Designing a nanobody against the UPF0102 protein HYZ80_00390

The starting design is a nanobody that sits across a helix and a nearby stretch of strand and loop on its target, the UPF0102 protein HYZ80_00390 from a Candidatus Parcubacteria bacterium. All structures and binding outcomes here are computed rather than measured.

Target: MPQTQKQFIGRHGEEAAAAFLRRLGYRIIETNWRPRRGRGELDLIASHRGALVFVEVKTRHAAVTPFPAEANITPTKIRHLQQLAARYLLEHPVWQSGPAQIDVIAVEFTEGRAPVIRHWPRAVGAPR

Starting nanobody: EVQLVESGGGLVQAGGSLRLSCVASGISDNLPIVAWYRQPPGNERDWVATIIDSLTFYADSVKGRFTVSRDNAKNTLYLQMNSLEPEDTATYYCWDQILDIWGQGTLVTVSS

Co-folded model of the target and the binder:
């Protein structure tokens, strides 16, 4: 039950983030990308104005924690995102010559209140 | 250049139904994140419902009575209001969360 609810909330957060990006003119290239070998997952990969944009989606349900929905990302997670982004570029040479960035989108679902979406472009230093 | 225009407001008896529309102009491919708010006379704006792509969210006070939907071909968001109560009397606004653009509002009066 807790794992199923967490997966459901996470998929809703990713759907909301994708809708947000599309409204801003981003093109969604991939969702939930995993390297051919290794661990981890990139939540969203998009393109915008010629740049490849890796997006980390943070989803929160306010009834669960007072933790703010800001783009607080641990140093370990930052390194992991940078490593996955670098791996994606190695596996997809068509994107290697253009700019790349790593964004964060926070999605907050609060029971009885409007959902909140926040976007921090280039919140994490790109691998290149 | 983008504008939102609400319509469909009016006078309705308690227990009745009304359908509001929010039409976007200024050329948009779709309206993926739009919300309905309402402002009762003499009060602040209250959130009513939000649609994000295929996801819908409702304030507790309207859950089960109101339904938000979208027609992408017409760039139109709808709010179907059923089982209306006098407390639903308000000016209803649609809001594009991405562009931070509000419509002018449409008045709904529910008489007892």
């Amino acid at each position: 039950m807790p794992q199923t609810q967490k997966q459901f909330i996470g998929r809703h957060g990713e759907e909301a983030a994708a809708a947000f990006l599309r409204r801003l003119g981003y093109r969604i290239i991939e969702t939930n990308w995993r390297p051919r070998r290794g661990r981890g997952e990139l939540d969203l990969i998009a393109s915008h104005r010629g740049a490849l944009v890796f997006v980390e989606v943070k989803t929160r349900h306010a009834a669960v924690t007072p933790f703010p929905a800001e783009a607080n990302i641990t140093p370990t997670k930052i390194r992991h995102l940078q490593q996955l982004a670098a791996r994606y570029l190695l596996e997809h040479p068509v994107w290697q010559s253009g700019p790349a960035q790593i964004d964060v989108i926070a999605v907050e679902f609060t029971e009885g209140r409007a959902p909140v979406i926040r976007h921090w472009p280039r919140a994490v230093g790109a691998p290149r | 250049e983008v504008q939102l225009v609400e319509s469909g407001g009016g006078l309705v008896q308690a227990g009745g139904s009304l359908r509001l529309s929010c039409v976007a102009s200024g050329i948009s491919d779709n309206l993926p994140i739009v919300a309905w708010y309402r402002q009762p006379p003499g009060n602040e704006r209250d959130w009513v419902a939000t649609i994000i792509d295929s996801l819908t969210f409702y304030a507790d006070s309207v859950k089960g009575r109101f339904t938000v939907s979208r027609d992408n071909a017409k760039n139109t968001l709808y709010l179907q209001m059923n089982s209306l109560e006098p407390e639903d009397t308000a000016t209803y606004y649609c809001w594009d969360q991405i562009l931070d653009i509000w419509g002018q509002g449409t008045l709904v009066t529910v008489s007892s």

Numbering runs sequentially along each chain, without an antibody scheme. In the nanobody's CDR1, Pro32 and Ile33 rest on the helix around target Ala19. CDR2 spans from target His12 and Glu15, where its Ser54 hydrogen-bonds to the glutamate, to target Phe109 and Pro115. Framework Trp47 lies against the target loop from Gly112 to Ala114. CDR3 gathers around target Arg23, which forms a salt bridge with its Asp96.

Each mutant is compared with the parent, the best design so far. Substitutions are always in the nanobody, and the residues they touch belong to the target.

The first mutant combines Ile52 to Leu, Asp53 to Phe, Phe57 to Trp and Ile98 to Val. Ile52 touches target Ala16 and Pro115, Asp53 sits near Glu15, Phe57 covers Phe109 and Pro115, and Ile98 meets Phe20, Arg23 and Leu24. Is this a stronger binder than the parent?

Prediction: No, far weaker. No reliable pose emerges, so the loss cannot be traced to any one substitution.

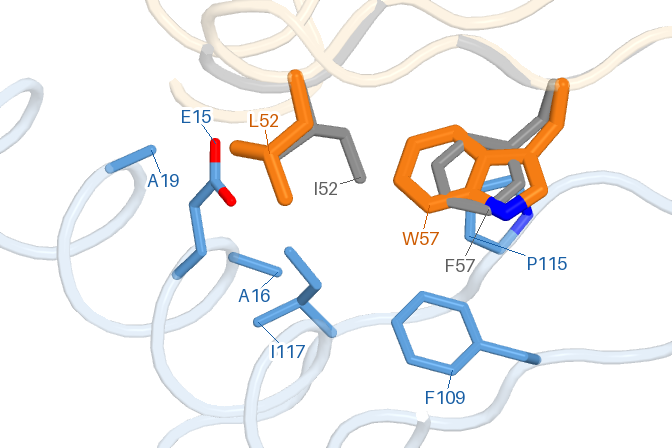
Phe57 to Trp and Ile52 to Leu, overlaid on the parent's pose near target Ala16, Phe109 and Pro115, with old side chains gray, new ones orange and target residues blue. Each close-up shows one of several predicted models, with close polar atoms joined by dashes; the discussion ignores those that don't recur across predictions.

Asn30 grazes target Arg23, while Leu55 lies against His12 and Glu15. Are Asn30 to Trp and Leu55 to Asn likely to gain or lose affinity?

Prediction: Likely to lose a great deal. The binding position becomes uncertain. Asparagine may be a poor replacement for leucine's nonpolar surface, though the bulky tryptophan could also be responsible.

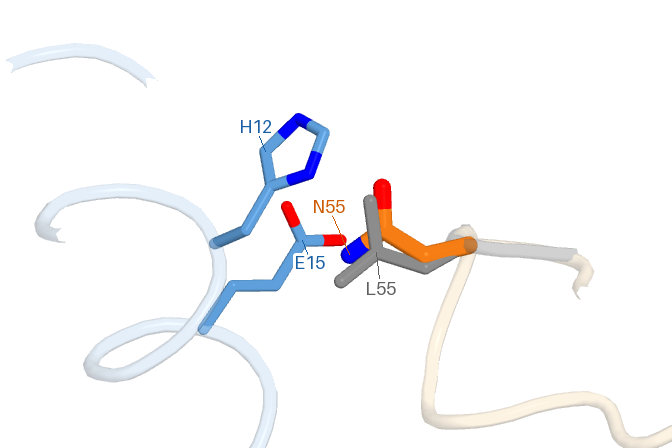
Leu55 to Asn, overlaid on the parent's pose beside target His12 and Glu15.

Ile33 rests on target Ala19 and Phe20, and Phe57 on Phe109 and Pro115. Do Ile33 to Met and Phe57 to Trp undermine what the parent does well?

Prediction: Yes, severely. The mutant has no dependable pose. Both side chains reach farther than before and may crowd the interface.

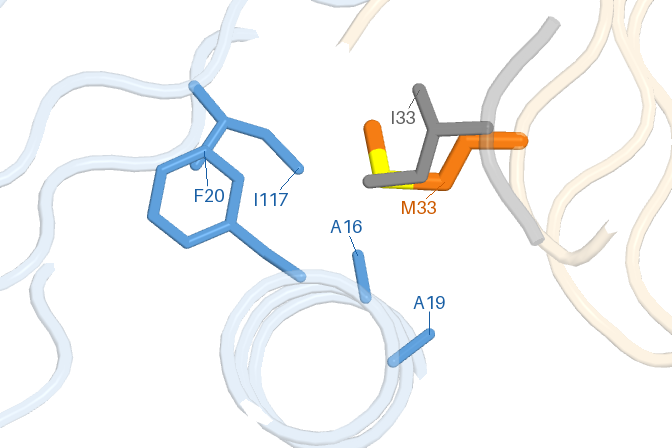
Ile33 to Met, with target Ala16, Ala19, Phe20 and Ile117.

Asp53 faces the like charge of target Glu15, and Gln97 brushes Pro115 and Ile117. Do Asp53 to Asn and Gln97 to Phe make a stronger binder?

Prediction: No, a much weaker one, with no settled placement. Removing a repelling charge would ordinarily help, so the large ring at 97 is a suspect, though an unproven one.

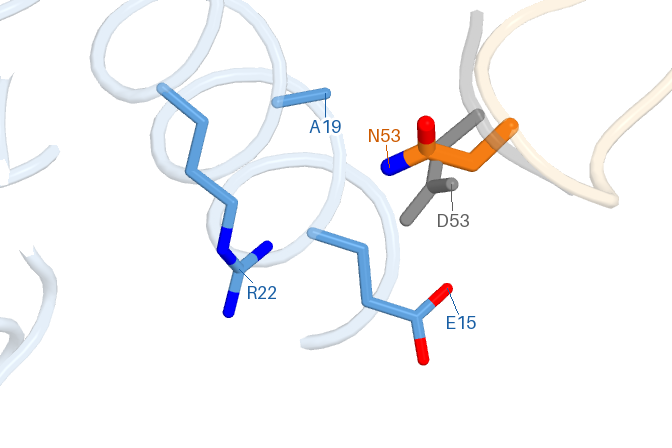
Asp53 to Asn, with target Glu15, Ala19 and Arg22.

Pro32 touches target Ala19 and Arg23, and Thr50 touches Pro115. Should Pro32 to Tyr with Thr50 to Gly raise or lower affinity?

Prediction: Lower it sharply. The complex cannot be modelled with confidence. Glycine gives up the side chain that meets Pro115, and tyrosine may fit poorly against the helix.

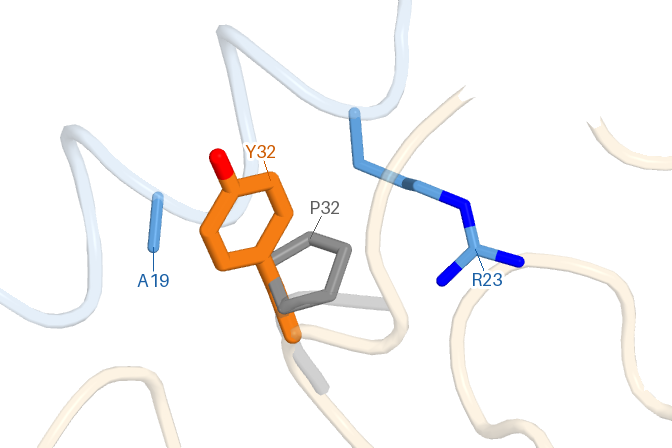
Pro32 to Tyr, with target Ala19 and Arg23.

Next come Asp53 to Glu, beside target Glu15, and Leu55 to Phe, where leucine covers His12 and Glu15. Does this pair undermine the parent?

Prediction: No, it keeps pace. Glu53 reaches target Ala19 and forms a salt bridge with Arg22, and Phe55 keeps leucine's partners. Nanobody Ser54, however, loses its hydrogen bonding to Glu15, so gains and losses may cancel. The parent stays.

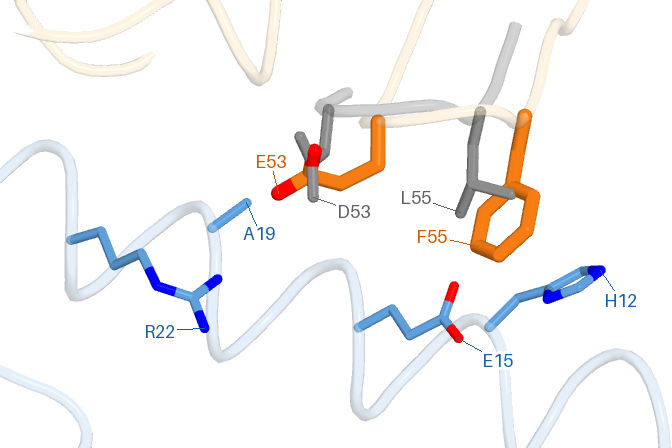
Leu55 to Phe and Asp53 to Glu, with target His12, Glu15, Ala19 and Arg22.

Asn30 only skims target Arg23, while Pro32 sits on Ala19 and Arg23. Is a mutant with Asn30 to Glu and Pro32 to Leu stronger than the parent?

Prediction: Yes, much stronger. Leu32 keeps proline's contacts and adds target Arg22, plausibly because leucine can lie along the nonpolar stems of the arginines. Glu30 still only skims Arg23, although its charge may suit this basic patch. Both substitutions enter the new parent.

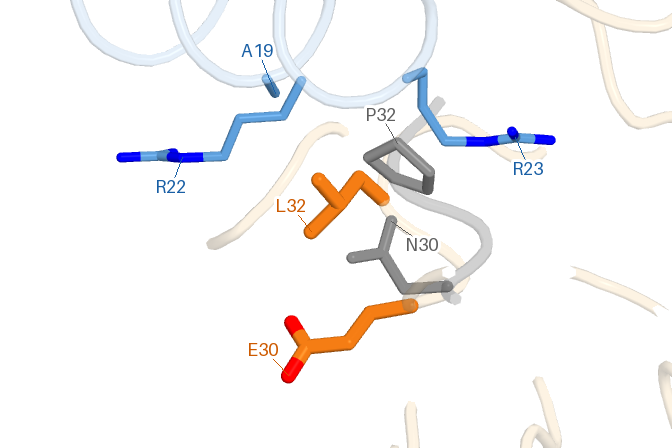
Pro32 to Leu and Asn30 to Glu, with target Ala19, Arg22 and Arg23.

Asp29 lightly touches target Arg22 and Arg23, and Ile98 now rests on Phe20 and Arg23. Are Asp29 to Ser and Ile98 to Val likely to gain or lose affinity?

Prediction: Likely to gain. Val98 reaches target Leu24 as well as Phe20 and Arg23, perhaps because a shorter side chain seats more closely. Ser29 makes no lasting contact, but CDR1 rearranges its grip: nanobody Ile27 meets Arg23 and Leu31 meets Arg22, while Leu32 loses its packing. This mutant becomes the parent.

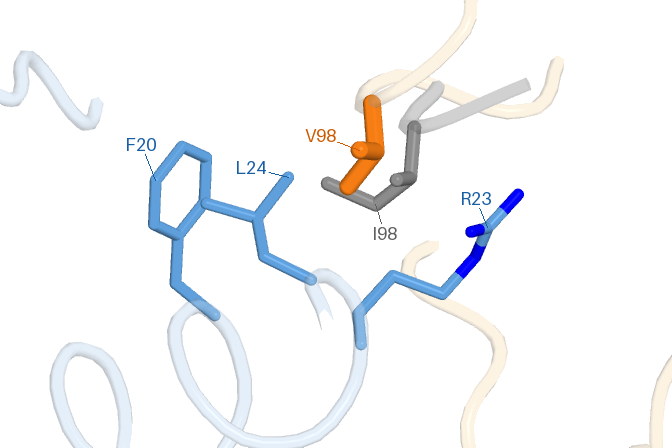
Ile98 to Val, with target Phe20, Arg23 and Leu24.

Leu31 touches target Arg22, Ile52 touches Ala16 and Pro115, Asp53 presses against Glu15, and Leu55 covers His12 and Glu15. Do Leu31 to Tyr, Ile52 to Phe, Asp53 to Gly and Leu55 to Phe undermine the parent?

Prediction: Yes, badly. No trustworthy pose is found. The added rings may overcrowd the interface together, although Phe55 was tolerated in an earlier pairing.

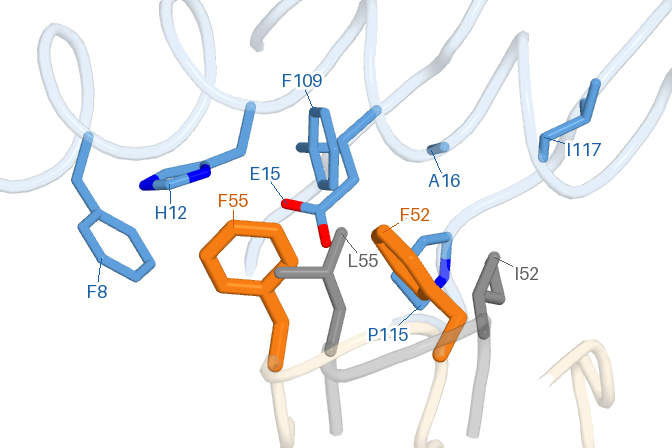
Ile52 to Phe and Leu55 to Phe, with target His12, Glu15, Ala16, Phe109 and Pro115.

Ser28 and Ser29 have no stable target contacts, Ile33 lies on target Ala19 and Phe20, and Asp53 still abuts Glu15. Do Ser28 to Thr, Ser29 to Gly, Ile33 to Val and Asp53 to Gly give a stronger binder?

Prediction: Yes, stronger. Thr28 makes a backbone hydrogen bond with target Arg23, Gly29 stays free, Val33 keeps only Ala19, and Gly53 just brushes Glu15 and Ala19. Elsewhere in the nanobody, Leu32 regains Ala19 and Arg22 as Leu31 lets go, and Ile52 reaches Ile117. Less bulk and less charge repulsion may permit a closer fit, though no substitution can be credited alone. All four carry forward.

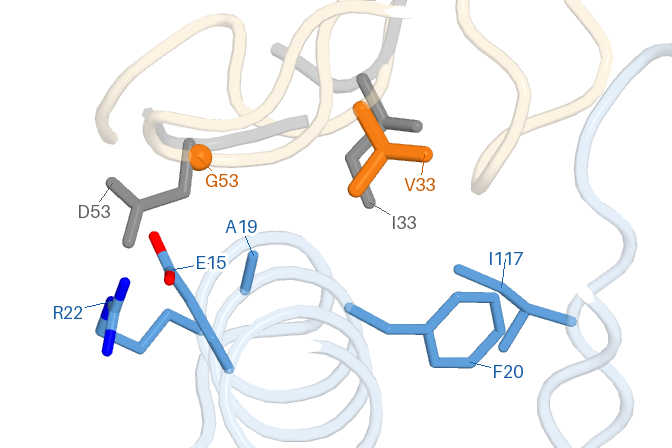
Ile33 to Val and Asp53 to Gly, with target Glu15, Ala19, Phe20 and Arg22.

Leu32 lies on target Ala19 and Arg22, and Leu55 on His12 and Glu15. Would Leu32 to Tyr with Leu55 to Tyr gain or lose affinity?

Prediction: It would probably lose heavily. The pose is unresolved. A rigid, polar-tipped ring may suit one or both sites less well than leucine.

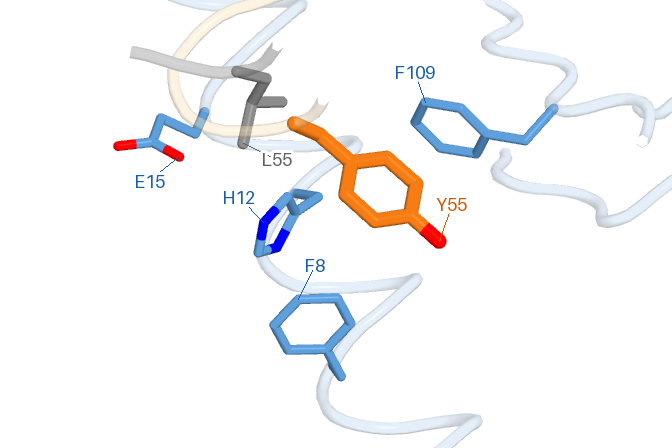
Leu55 to Tyr, with target Phe8, His12, Glu15 and Phe109.

With Leu32 on target Ala19 and Arg22, and Gly53 hardly reaching Glu15 and Ala19, do Leu32 to Val and Gly53 to Arg undermine the parent?

Prediction: Yes, greatly. Val32 falls short of Arg22, while Arg53 lies against Ala16 and Ala19. Nanobody Val33 moves from Ala19 to Ile117, and Gln97 hydrogen-bonds to that residue's backbone, but Ile52 loses Ile117 and Ser54 loses its backbone bond with Glu15. The long arginine may push the loops out of register.

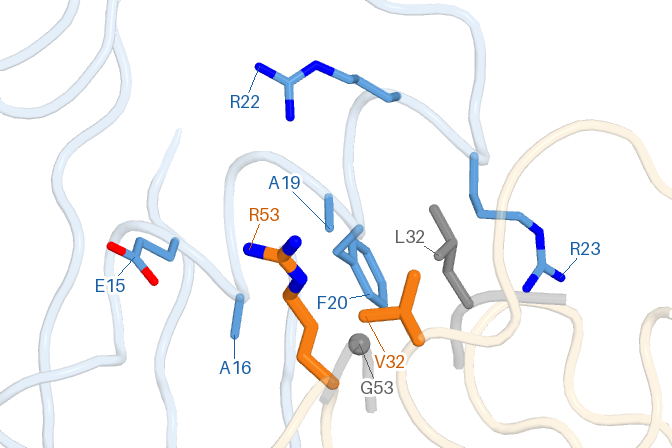
Leu32 to Val and Gly53 to Arg, with target Glu15, Ala16, Ala19 and Arg22.

Gly53 sits lightly by target Glu15 and Ala19, and Leu55 rests on His12 and Glu15. Is a mutant with Gly53 to Met and Leu55 to Ile stronger?

Prediction: No, far weaker, and without a convincing pose. Methionine may take up room that this parent needs, or isoleucine's earlier branch may spoil the fit.

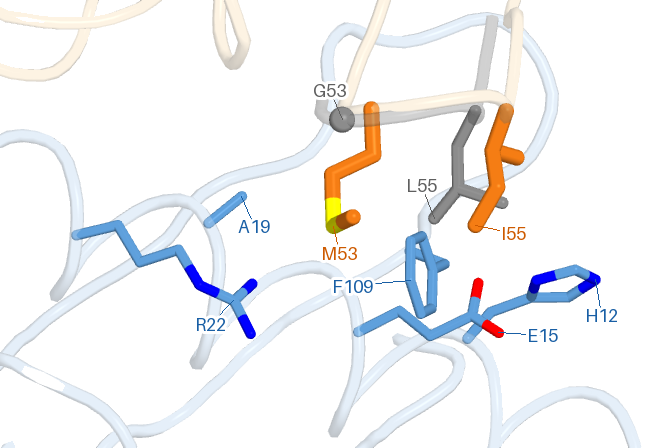
Leu55 to Ile and Gly53 to Met, with target His12, Glu15, Ala19 and Arg22.

Ile52 spans target Ala16, Pro115 and Ile117, and Phe57 covers Phe109 and Pro115. Are Ile52 to Val and Phe57 to Leu likely to gain or lose affinity?

Prediction: Likely to lose a lot. Leu57 keeps the same partners, but Val52 holds only Ala16. Nanobody Trp47 loses its contact with Pro115, and nanobody Asp60 comes near the like-charged target Glu111. The smaller side chains probably underfill this nonpolar patch.

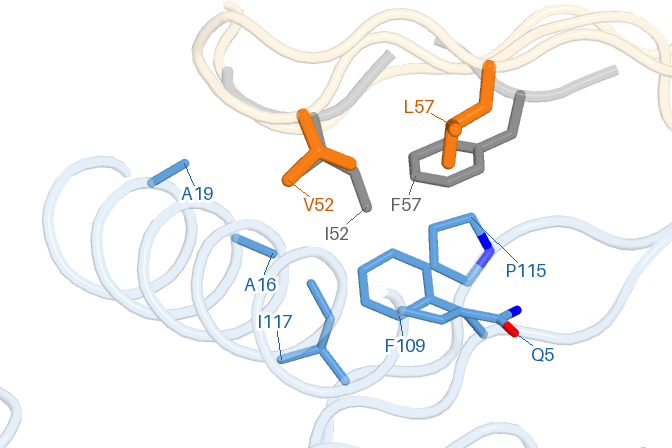
Ile52 to Val and Phe57 to Leu, with target Ala16, Phe109, Pro115 and Ile117.

Ile27 leans on target Arg23, and Leu55 on His12 and Glu15. Do Ile27 to Tyr and Leu55 to Arg undermine the parent?

Prediction: Yes, markedly. Tyr27 keeps Arg23, and Arg55 touches and hydrogen-bonds to His12. Yet Arg55 no longer packs against Glu15, and nanobody Ser54 loses its hydrogen bonding there, which may be part of the cost.

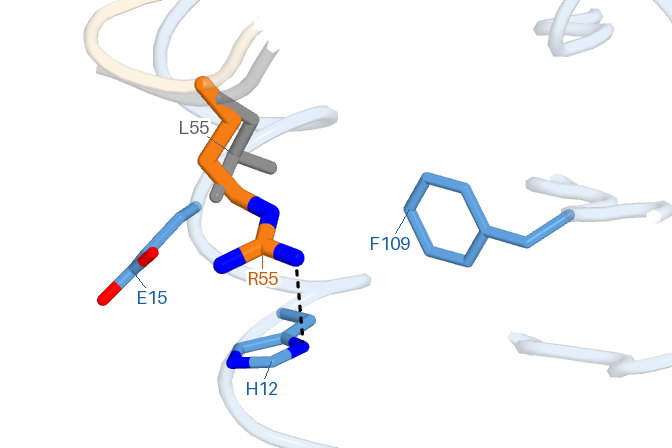
Leu55 to Arg, with target His12, Glu15 and Phe109.

Ser54 hydrogen-bonds to target Glu15, while Leu55 covers that residue and His12. Do Ser54 to Gly and Leu55 to Asn make a stronger binder?

Prediction: No, a far weaker one. Gly54 has no persistent contact. Asn55 touches His12 and hydrogen-bonds to it and Glu15, but this apparently cannot replace serine's bonding and leucine's nonpolar cover.

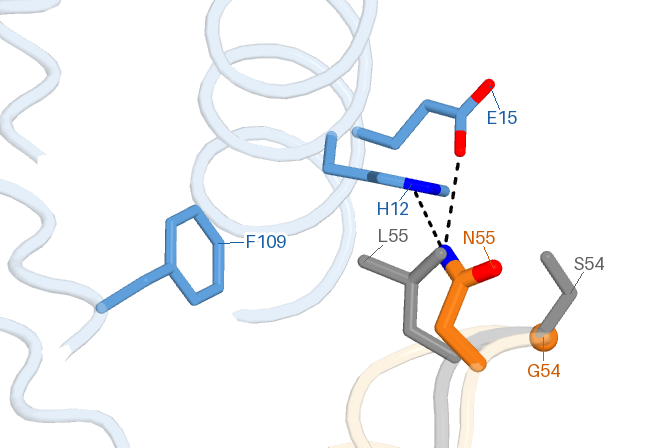
Leu55 to Asn and Ser54 to Gly, with target His12, Glu15 and Phe109.

Leu32 contacts target Ala19 and Arg22, and Leu99 lies along Arg23. Should Leu32 to Tyr with Leu99 to Asp raise or lower affinity?

Prediction: Lower it substantially. Tyr32 keeps leucine's partners and Asp99 forms a salt bridge with Arg23, so the contacts do not readily explain the loss. That arginine already pairs with nanobody Asp96 and may benefit more from a nonpolar neighbour.

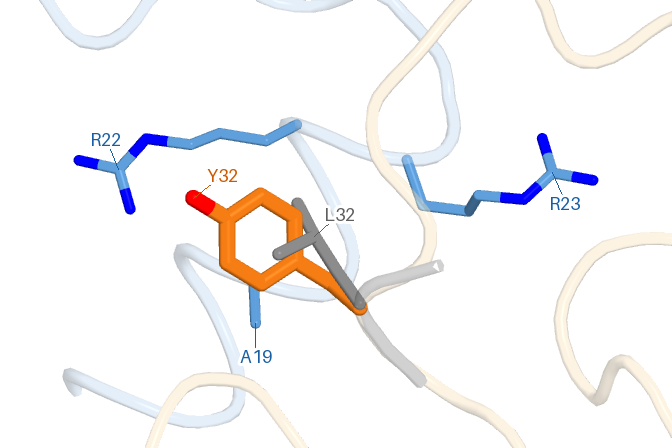
Leu32 to Tyr, with target Ala19, Arg22 and Arg23.

Leu55 sits on target His12 and Glu15, and Gln97 grazes Pro115, Val116 and Ile117. Do Leu55 to Asn and Gln97 to Thr undermine the parent?

Prediction: Yes, severely, leaving no reliable pose. Every mutant with Asn55 fares poorly, which suggests a need for nonpolar surface there, though each carries a second substitution.

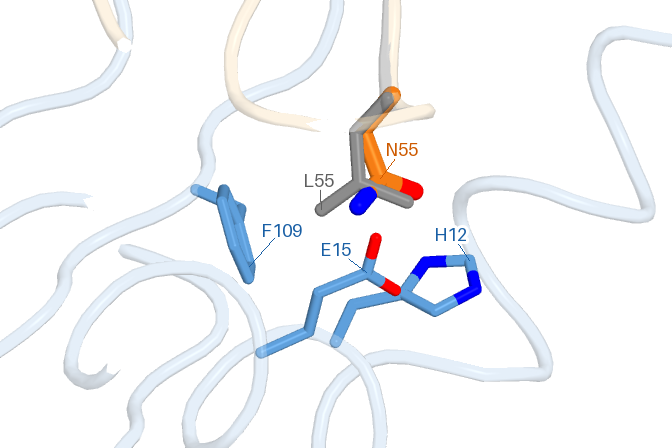
Leu55 to Asn, overlaid on the parent's pose near target His12, Glu15 and Phe109.

The best design overall is the last parent, which carries Ser28 to Thr, Asp29 to Gly (by way of Ser), Asn30 to Glu, Pro32 to Leu, Ile33 to Val, Asp53 to Gly and Ile98 to Val. It is predicted to bind far better than the starting design, with a confidently modelled interface.

Final nanobody: EVQLVESGGGLVQAGGSLRLSCVASGITGELLVVAWYRQPPGNERDWVATIIGSLTFYADSVKGRFTVSRDNAKNTLYLQMNSLEPEDTATYYCWDQVLDIWGQGTLVTVSS

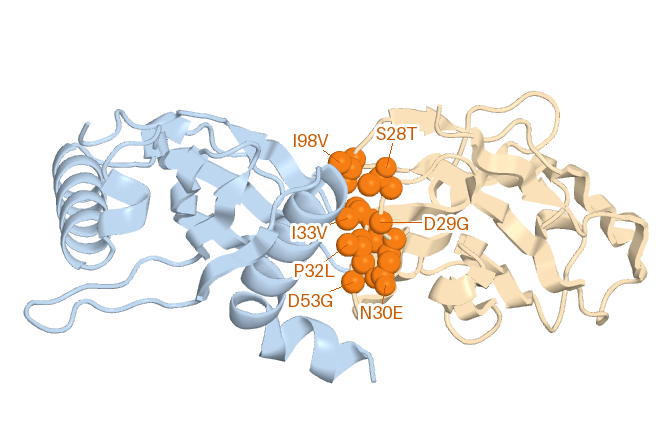
The final complex, with the target pale blue, the nanobody pale orange and the side chains that differ from the start as orange spheres.

What does this target want from a binder? Along its helix, the predictions favor modest aliphatic side chains: nanobody Leu32 and Val33 over target Ala19, and Val98 against Phe20, Arg23 and Leu24. Target Arg23 is a hub, flanked by nanobody Ile27 and Leu99, hydrogen-bonded by Thr28 and paired with Asp96. At target Glu15, they favor serine at nanobody position 54 for hydrogen bonding, leucine at 55 to cover it and His12, and a small, uncharged glycine at 53. Around target Pro115, they favor keeping nanobody Trp47, Thr50, Ile52 and Phe57.

The predictions disfavor mutants with tyrosine at nanobody position 32, polar or charged residues at 55, replacements at 52 or 57, or aspartate at 99. Because substitutions always come in groups, these cautions are inferences. Overall, the modelled interface favors a close nonpolar fit that preserves the bonding to target Glu15 and Arg23, and a new hydrogen bond or salt bridge is no guarantee of improvement.